Q: The target is a Mob1-like protein from Spironucleus salmonicida, and the binder is a nanobody.

Target sequence: MFNRNQTIKQTQNYIPSLNNLQSMSLDMPNVSVPKDQSRNEWVAYHVFEFLKYMKDIQAIIQDTCTCPTMKCGGFEFMWSDGKATQSLSALEYFNKVESLIYKLSADESMFPIDNTKYQRDFIKKVSTIYRRMFRTFVHAYLQHQDYLKDQGLELVCLSKMKHFYYFCKEYDLCKKEDFSIIQGIIDKI

Starting design: QVQLVESGGGLVQPGGSLRLSCAASGFRLYLFVMAWFRQAPGKEREGVSWLIMALGRPTYVDSVKDRFTISRHNANNTVYLQMNMLKPEDTAIYYCAAGRISEEYLPESDYKYWGQGTQVTVSS

Computed backbone of the complex, before any changes:
């Protein structure tokens, strides 16, 4: 069981630059569960759709990211496996999130083959994946914004982060404090 | 419950092509690695190609690289093996198999679901 409250360190007050965002317009994502599909199955399926987003973002920043910690604005995130807490480089953090996804998705009690067998606490359990994935999108945007602009990829990354944000909000997958880091950005785009 | 049914095998001349299909029952293939295995007469069954379904990430053994393509069709829960430039040594029963998703290579014993197989014969 991961203990998220012991892994968050605020290093500074951070106020993101919002000036260039006023000229951007991004479509609102459609996060609604399709007809005839359960909410739990929709959330479970989207772990992998968002893993694709995370992998795309990782590929974009792979050659430029040398961040020695998982910094997201004024916060640093450490990795805990329930036994130890350790500081990872940002790219190591991405890899750990991917490995966590594979580990938990192979657990039949958490991701059952029969989609009628999700445990009642599935949303609470799967939120540990979503909250950590969110940090990867936030890291890439906040810490590599100039690189993303130079590559013409800022809008792509913001669009993926916006989709993730509204999905998490719709299905109660992240806490309000998780969003605070980028709320000003999300409100503008 | 996952059920796998192969089709598309047959007789083909060397240099020819075949496309194998593996139809899966259910909507949950994203939890799986799907693989093609083959067993030639008198030989042990061997892996040929595998696909992490959630990511669409394919892998191939060296002997079929650049000739075979594993792919998926999301809408109908089907995995394909496009086999081009077929050789007599490709003659085998081809099996579709599924194992739970993993970042690392899955040994054959970790594939819990298997089709009945489809014969591919490459004959001069």
């Amino acid at each position: 069981m991961f203990n998220r409250n012991q892994t968050i360190k605020q290093t500074q007050n951070y106020i993101p630059s919002l000036n260039n965002l006023q000229s951007m317009s991004l479509d609102m994502p459609n996060v609604s569960v399709p007809k005839d599909q359960s909410r739990n199955e929709w959330v479970a399926y989207h772990v992998f759709e968002f893993l694709k987003y995370m992998k795309d973002i990782q590929a974009i920043i792979q050659d430029t990211c040398t961040c020695p910690t998982m910094k997201c604005g004024g916060f640093e995130f450490m990795w805990s496996d329930g036994k130890a807490t350790q500081s990872l480089s940002a790219l190591e953090y991405f890899n750990k999130v991917e490995s966590l996804i594979y580990k938990l998705s192979a657990d039949e009690s958490m991701f059952p083959i029969d989609n009628t067998k999700y445990q009642r606490d599935f949303i609470k359990k799967v939120s540990t994946i979503y909250r950590r994935m969110f940090r990867t999108f936030v890291h890439a945007y906040l810490q590599h914004q100039d690189y993303l602009k130079d590559q013409g990829l800022e809008l792509v990354c913001l669009s993926k982060m916006k989709h993730f944000y509204y999905f998490c909000k719709e299905y109660d997958l992240c806490k309000k404090e998780d969003f605070s880091i980028i709320q000003g950005i999300i409100d503008k785009i | 419950q996952v059920q796998l049914v192969e089709s598309g095998g047959g007789l083909v001349q060397p240099g020819g092509s075949l496309r194998l299909s593996c139809a899966a029952s259910g909507f949950r293939l994203y939890l799986f690695v799907m693989a093609w295995f083959r067993q030639a007469p008198g030989k042990e069954r061997e892996g040929v190609s595998w696909l992490i379904m959630a990511l669409g990430r394919p892998t191939y053994v060296d002997s079929v690289k650049d000739r075979f393509t594993i792919s998926r069709h999301n809408a109908n829960n089907t995995v394909y093996l496009q086999m081009n430039m077929l050789k007599p040594e490709d003659t085998a029963i081809y099996y579709c198999a599924a194992g739970r998703i993993s970042e690392e290579y899955l040994p054959e014993s970790d594939y819990k679901y298997w089709g009945q197989g489809t014969q591919v014969t490459v004959s001069s």

How does this design sit on the target?

A: Every structure and outcome here comes from computation, not experiment. Numbering runs sequentially along each chain, not by an antibody scheme.

In the binder's CDR1, Arg28 forms a salt bridge with target Glu41 and hydrogen bonds to Tyr118 and the loop backbone at Pro112 and Ile113. Binder Tyr30, Leu31 and Ala54 gather around target Phe48, while Leu55 in CDR2 rests against target Leu51. In CDR3, Arg100 pairs with target Glu108, Ile101 lies against target Phe48 and Tyr102, and Glu103 hydrogen bonds to target Ser99.

Q: Round 1 makes the replacements Y30R and Y113F. What happens?

A: The predicted effect is strongly negative. Binder Tyr30 normally hydrogen bonds to target Glu41 and covers Ala44, Tyr45 and Phe48, while Tyr113 in CDR3 touches target Ile113. The variant cannot be placed reliably, so its contacts are unknown. Arginine may suit that largely aromatic patch poorly, but neither replacement is isolated.

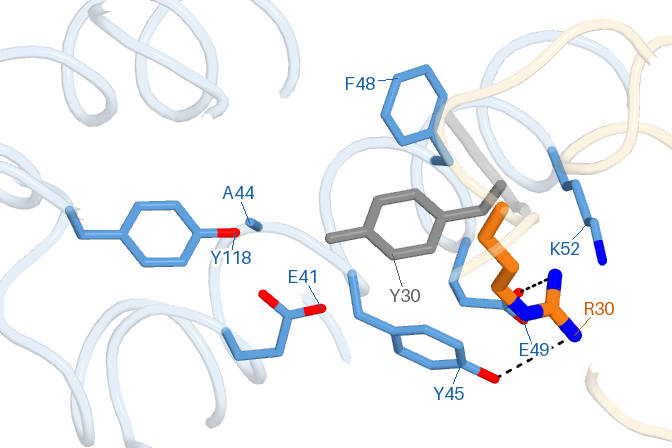
Y30R near target Glu41, Tyr45 and Phe48, with the old side chain gray, the new one orange and target residues blue. Dashes in these pictures mark polar contacts in a single prediction; some don't hold up in repeat predictions, and the text doesn't count them.

Q: What about R28F in round 2?

A: It is expected to hurt badly, and no dependable pose emerges. Phenylalanine can supply neither the charge that pairs with target Glu41 nor the side-chain hydrogen bonds to the loop and Tyr118, which probably explains the loss.

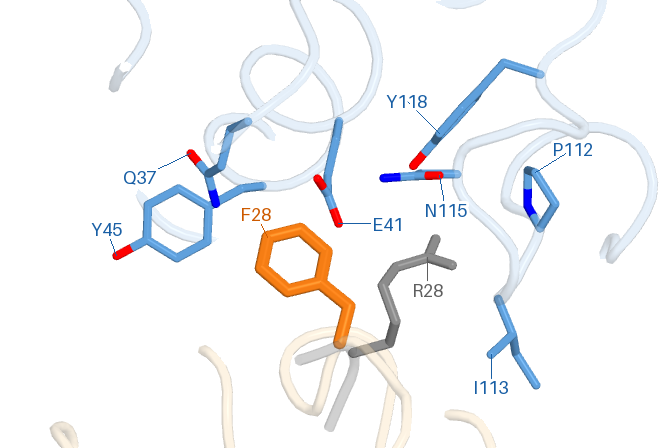
R28F beside target Glu41, Pro112, Ile113 and Tyr118.

Q: Round 3 combines Y30K, L31N and L55I. How does it fare?

A: This is a much poorer predicted binder, with an uncertain pose. The original tyrosine and Leu31 both contact target Phe48, and Leu31 also reaches Phe111. Polar replacements plausibly spoil that hydrophobic cover, though the reshaped side chain next to target Leu51 could also contribute.

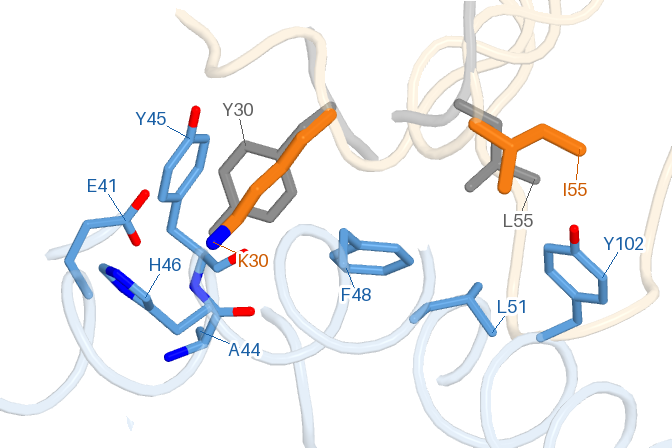
Y30K and L55I, with the variant laid onto the earlier pose, near target Glu41, Phe48 and Leu51.

Q: And R28M in round 4?

A: The predicted effect is negative, again without a trustworthy pose. Methionine is long and flexible like arginine, but uncharged and unable to donate side-chain hydrogen bonds. Reach alone seems insufficient beside target Glu41.

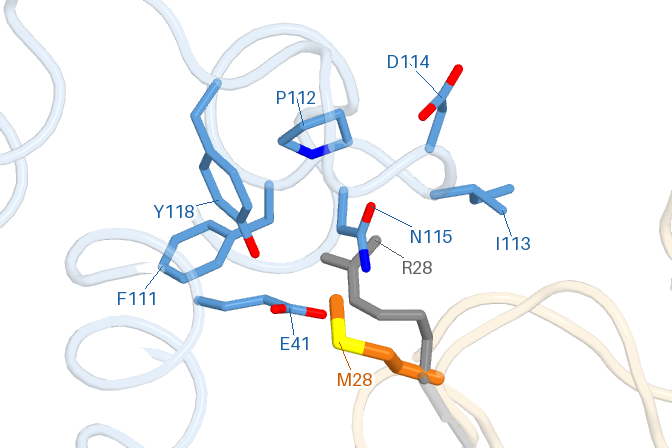
R28M among target Glu41, Pro112, Ile113 and Tyr118.

Q: Round 5 tries D110E. What follows?

A: The predicted effect is neutral. Neither acid at this CDR3 position keeps in touch with the target. Elsewhere, binder Ile101 trades its contact with target Phe48 for a backbone hydrogen bond to Ser105, and binder Glu103 lets go of target Ser99 and Tyr102. The starting design remains the running best.

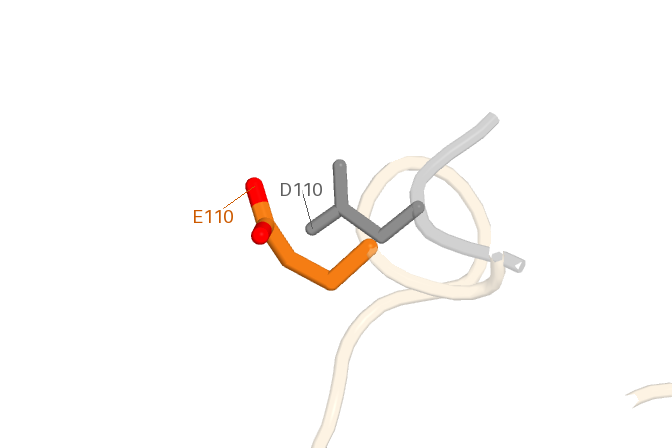
D110E, with no target residue near enough to draw.

Q: What do Y30H and E103V do in round 6?

A: Together they are expected to make little difference, and are not kept. Histidine still lies against target Tyr45 and Phe48 but loses the hydrogen bond to Glu41. Valine gives up the bond to target Ser99 and only grazes Tyr102. Both hydrogen bonds therefore look dispensable here, and keeping a ring at binder position 30 may be enough.

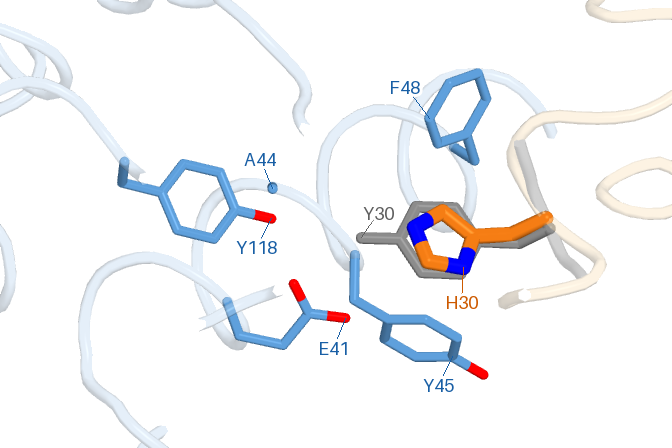
Y30H next to target Glu41, Tyr45 and Phe48.

Q: Round 7 pairs R28K with I101M. What is the result?

A: The pair gives a better predicted binder and becomes the running best. Lysine keeps the salt bridge to target Glu41 and the hydrogen bonds to Tyr118 and the Pro112 backbone, while exchanging the bond to Ile113 for one to Asn115. Methionine contacts target Phe48 and Tyr102, as isoleucine does. Each preserves the local chemistry, and this round cannot divide the credit.

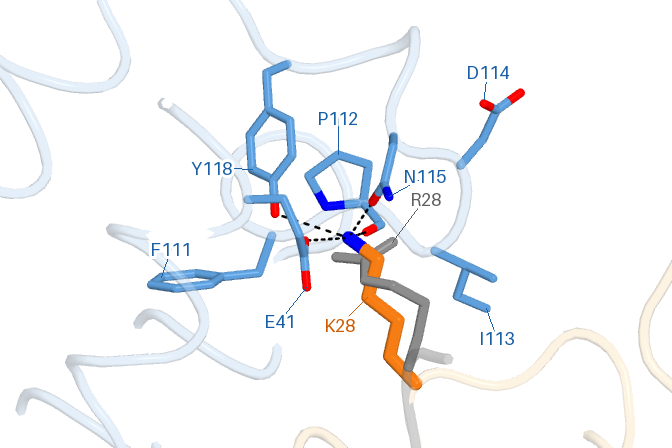
R28K with target Glu41, Pro112, Asn115 and Tyr118.

Q: How about Y30V, R57N and M101S in round 8?

A: These are expected to hurt severely, and the complex has no settled arrangement. Binder Arg57 in CDR2 has no lasting contact to lose, but Tyr30 and Met101 both meet target Phe48. Shrinking them together probably leaves its ring poorly covered.

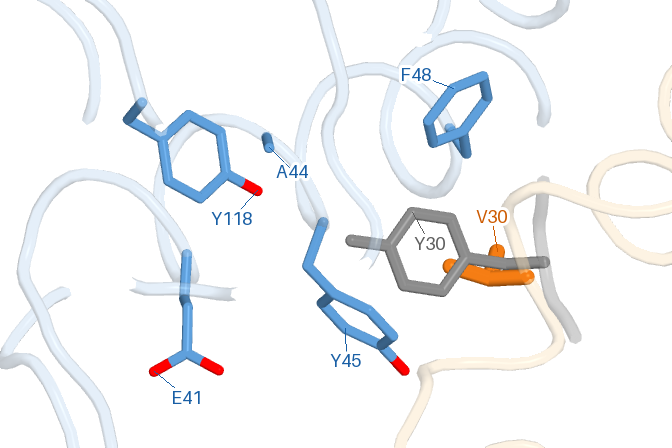
Y30V facing target Glu41, Tyr45 and Phe48.

Q: Round 9 brings Y30F, R100Y and M101Q. Where does that lead?

A: To a far poorer predicted binder, whose placement is unreliable. Binder Arg100 ordinarily pairs with target Glu108 and hydrogen bonds to the backbone of Ser105 and Phe111, a network tyrosine cannot reproduce. Glutamine also brings polarity to a hydrophobic spot, and phenylalanine lacks Tyr30's hydroxyl. Their separate costs are unknown.

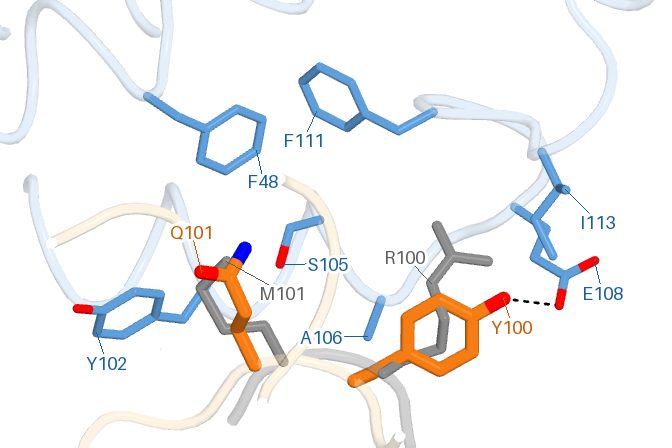
R100Y and M101Q near target Phe48, Tyr102, Ser105 and Glu108.

Q: What of L55W and E103F in round 10?

A: The predicted effect is large and negative. Where leucine touches target Leu51 and Lys52, tryptophan meets Lys52 and Lys55. Phenylalanine rests on target Ser99 without the former hydrogen bond or the Tyr102 contact, and binder Arg100 loses its packing against target Ala106. One or both rings may be too bulky to seat properly.

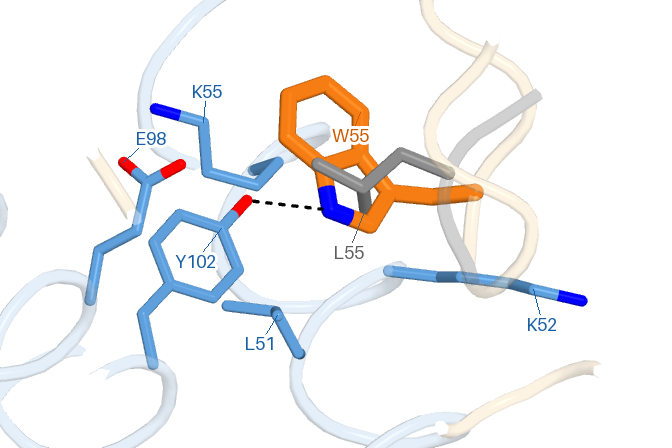
L55W beside target Leu51, Lys52 and Lys55.

Q: Round 11 makes one replacement, E104G. What does it do?

A: It is expected to help, and joins the running best. Neither residue holds a contact with the target, so the effect appears indirect. Binder Phe27 now touches target Ile113, and Lys28 gains packing against Pro112 and a main-chain hydrogen bond with Ile113. In exchange, Lys28 loses its bond to target Asn115, and Arg100 loses its packing against Glu108 and its bond to Phe111. Glycine may let CDR3 relax, or removing a charge near target Glu98 may matter.

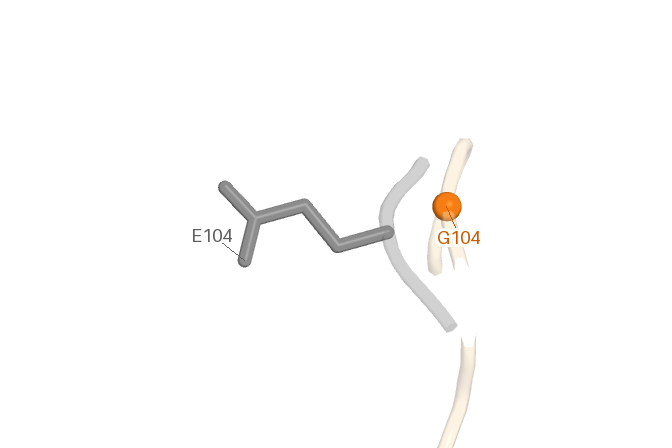
E104G, with the old binder laid onto the new pose and no target residue close enough to show.

Q: And K28Y with S102N in round 12?

A: They are expected to hurt greatly, leaving the pose in doubt. Binder Ser102 only brushes target Tyr102, whereas Lys28 ties together Glu41, Tyr118 and the loop. Losing its charge is the likelier cause, consistent with the phenylalanine and methionine results.

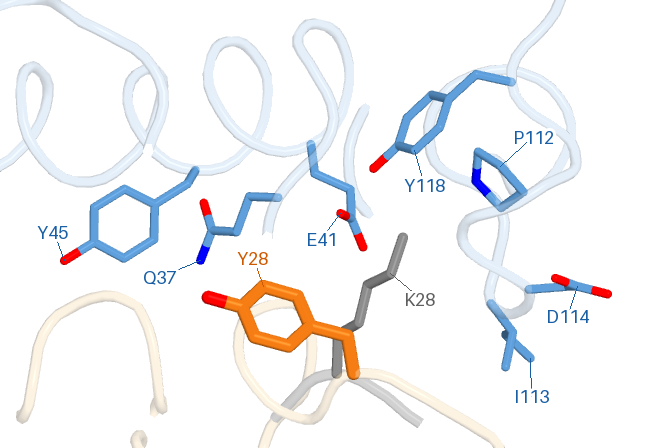
K28Y near target Glu41, Pro112, Asp114 and Tyr118.

Q: How does E103P do in round 13?

A: Predicted binding is essentially unchanged, so the running best stands. Proline keeps the contact with target Tyr102 and removes a negative charge close to target Glu98. That repulsion is apparently minor, or its relief is offset by something else.

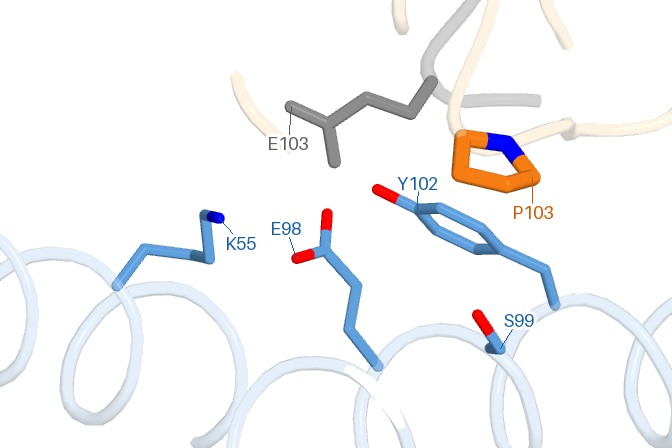
E103P beside target Glu98, Ser99 and Tyr102.

Q: Round 14 tries F32Y and E103I. What comes of it?

A: The variant is a poorer predicted binder. Isoleucine lies against target Glu98, Ser99 and Tyr102, but tyrosine makes only glancing contact with target Ile113, where Phe32 fits closely. The CDR1 contacts gained in round 11 also disappear. The added hydroxyl may unsettle this hydrophobic corner, although isoleucine could share the blame.

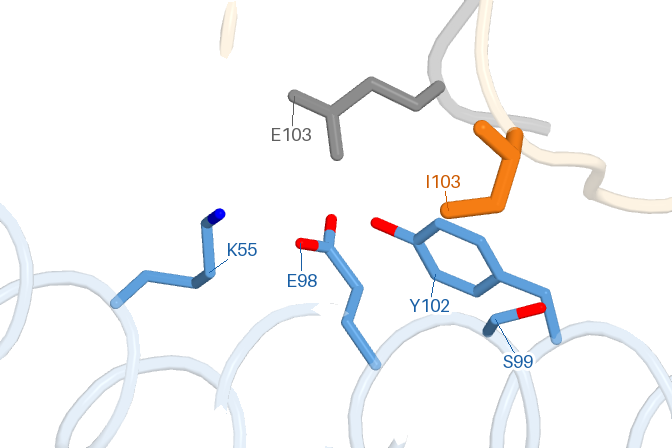
E103I with target Glu98, Ser99 and Tyr102.

Q: What happens with V33T, M101I and E103P in round 15?

A: The predicted effect is about nil, and none is carried forward. Binder position 33 stays off the interface, proline again touches target Tyr102, and isoleucine covers target Phe48 and Tyr102 as methionine does. Either hydrophobic side chain seems acceptable at position 101.

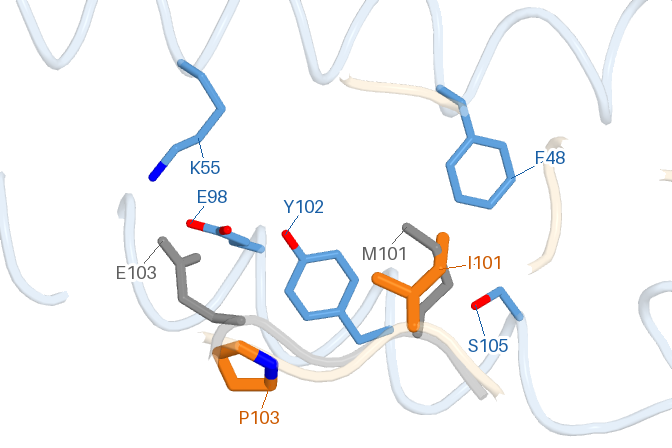
M101I and E103P near target Phe48, Glu98 and Tyr102.

Q: Round 16 combines K28R and L106R. How does that go?

A: The combination is expected to hurt. Binder position 106 engages the target in neither form. Arg28 keeps the salt bridge to target Glu41, but loses lysine's packing against Pro112, Ile113 and Asp114, along with the main-chain pairing with Ile113. Binder Phe27 and Leu31 also part from target Ile113.

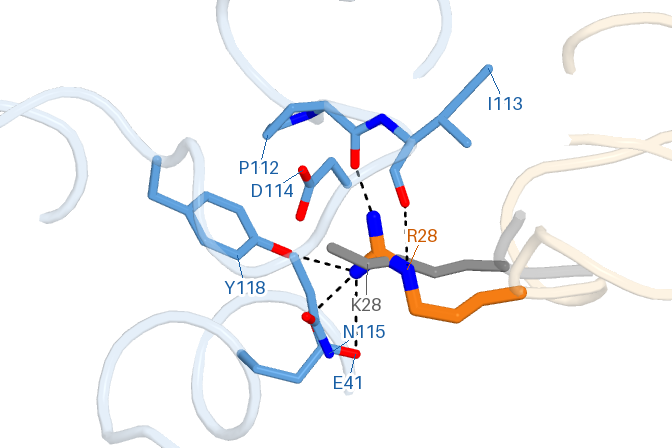
K28R among target Glu41, Ile113, Asp114 and Tyr118.

Q: And K28R alone, in round 17?

A: Its predicted effect is negative too, so L106R is not needed to explain the previous result. The same loop contacts vanish, and binder Arg100 regaining its bond to the backbone of target Phe111 does not compensate. Lysine's smaller charged tip probably lets CDR1 sit closer to the loop, at least with Gly104 present.

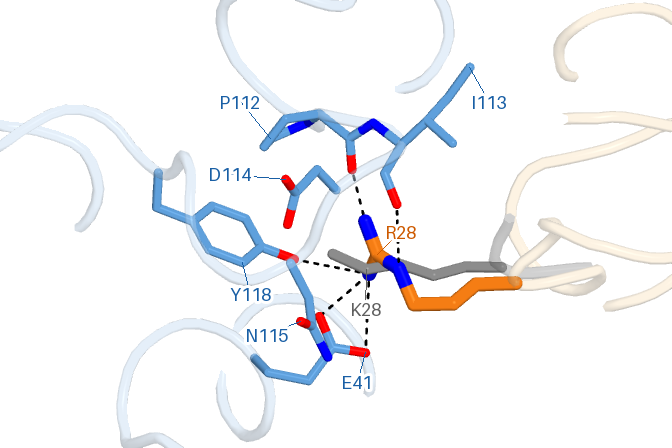
K28R alone, beside target Glu41, Pro112, Ile113 and Asp114.

Q: Round 18 makes L29M, R57E and E108P. What is the outcome?

A: The predicted effect is positive, and all three enter the running best. Binder positions 29 and 108 make no persistent target contact before or after, and Glu57 just skims target Lys55. Reversing the charge near that lysine could be favorable, and proline might stiffen CDR3, but the contacts do not really explain the gain or single out a replacement.

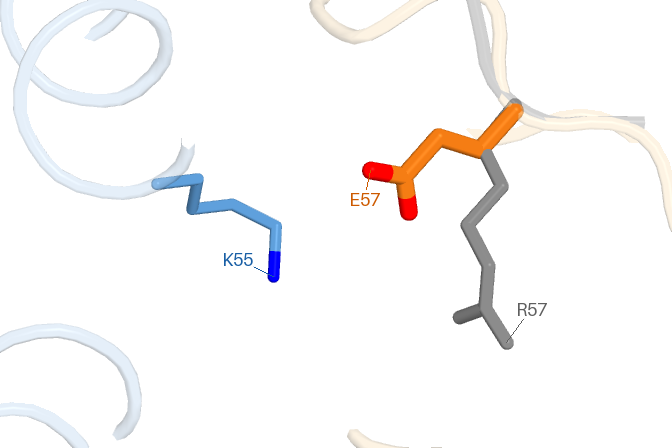
R57E near target Lys55.

Q: Which design comes out best overall?

A: The one from round 18, carrying R28K, L29M, R57E, I101M, E104G and E108P. It is a far better predicted binder than the start, and its interface is modelled with confidence.

Final design: QVQLVESGGGLVQPGGSLRLSCAASGFKMYLFVMAWFRQAPGKEREGVSWLIMALGEPTYVDSVKDRFTISRHNANNTVYLQMNMLKPEDTAIYYCAAGRMSEGYLPPSDYKYWGQGTQVTVSS

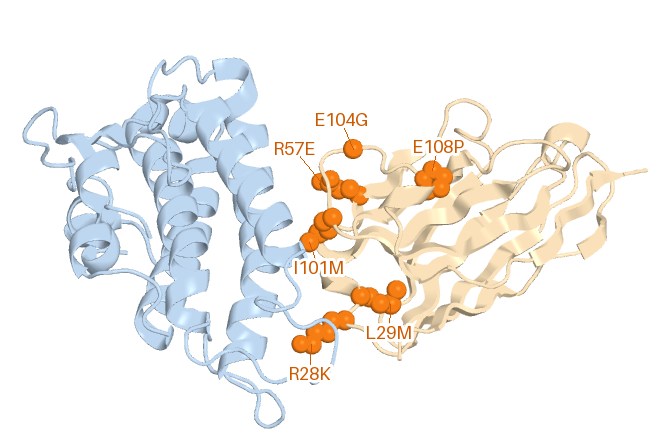
The whole final complex, with the target pale blue, the binder pale orange and side chains that differ from the start as orange spheres.

Q: What does this target want from a binder?

A: Most clearly, the predictions favor a positive, hydrogen-bonding side chain at binder position 28, reaching target Glu41, Tyr118 and the loop from Pro112 to Asp114. Lysine is preferred to arginine in the improved design.

They also favor hydrophobic cover for target Phe48, Tyr102 and Ile113: tyrosine or histidine at binder position 30, methionine or isoleucine at 101, and Phe27, Leu31 and Phe32 alongside. The best design retains Arg100 opposite target Glu108 and Leu55 against target Leu51, though neither is varied alone. Position 103 tolerates glutamate, valine or proline, and glycine at 104 is expected to help without touching the target.

The predictions argue against uncharged residues at position 28. On weaker evidence from combined replacements, they also discourage shrinking the side chains around target Phe48 or making them strongly polar, and placing bulky rings at binder positions 55 and 103 together.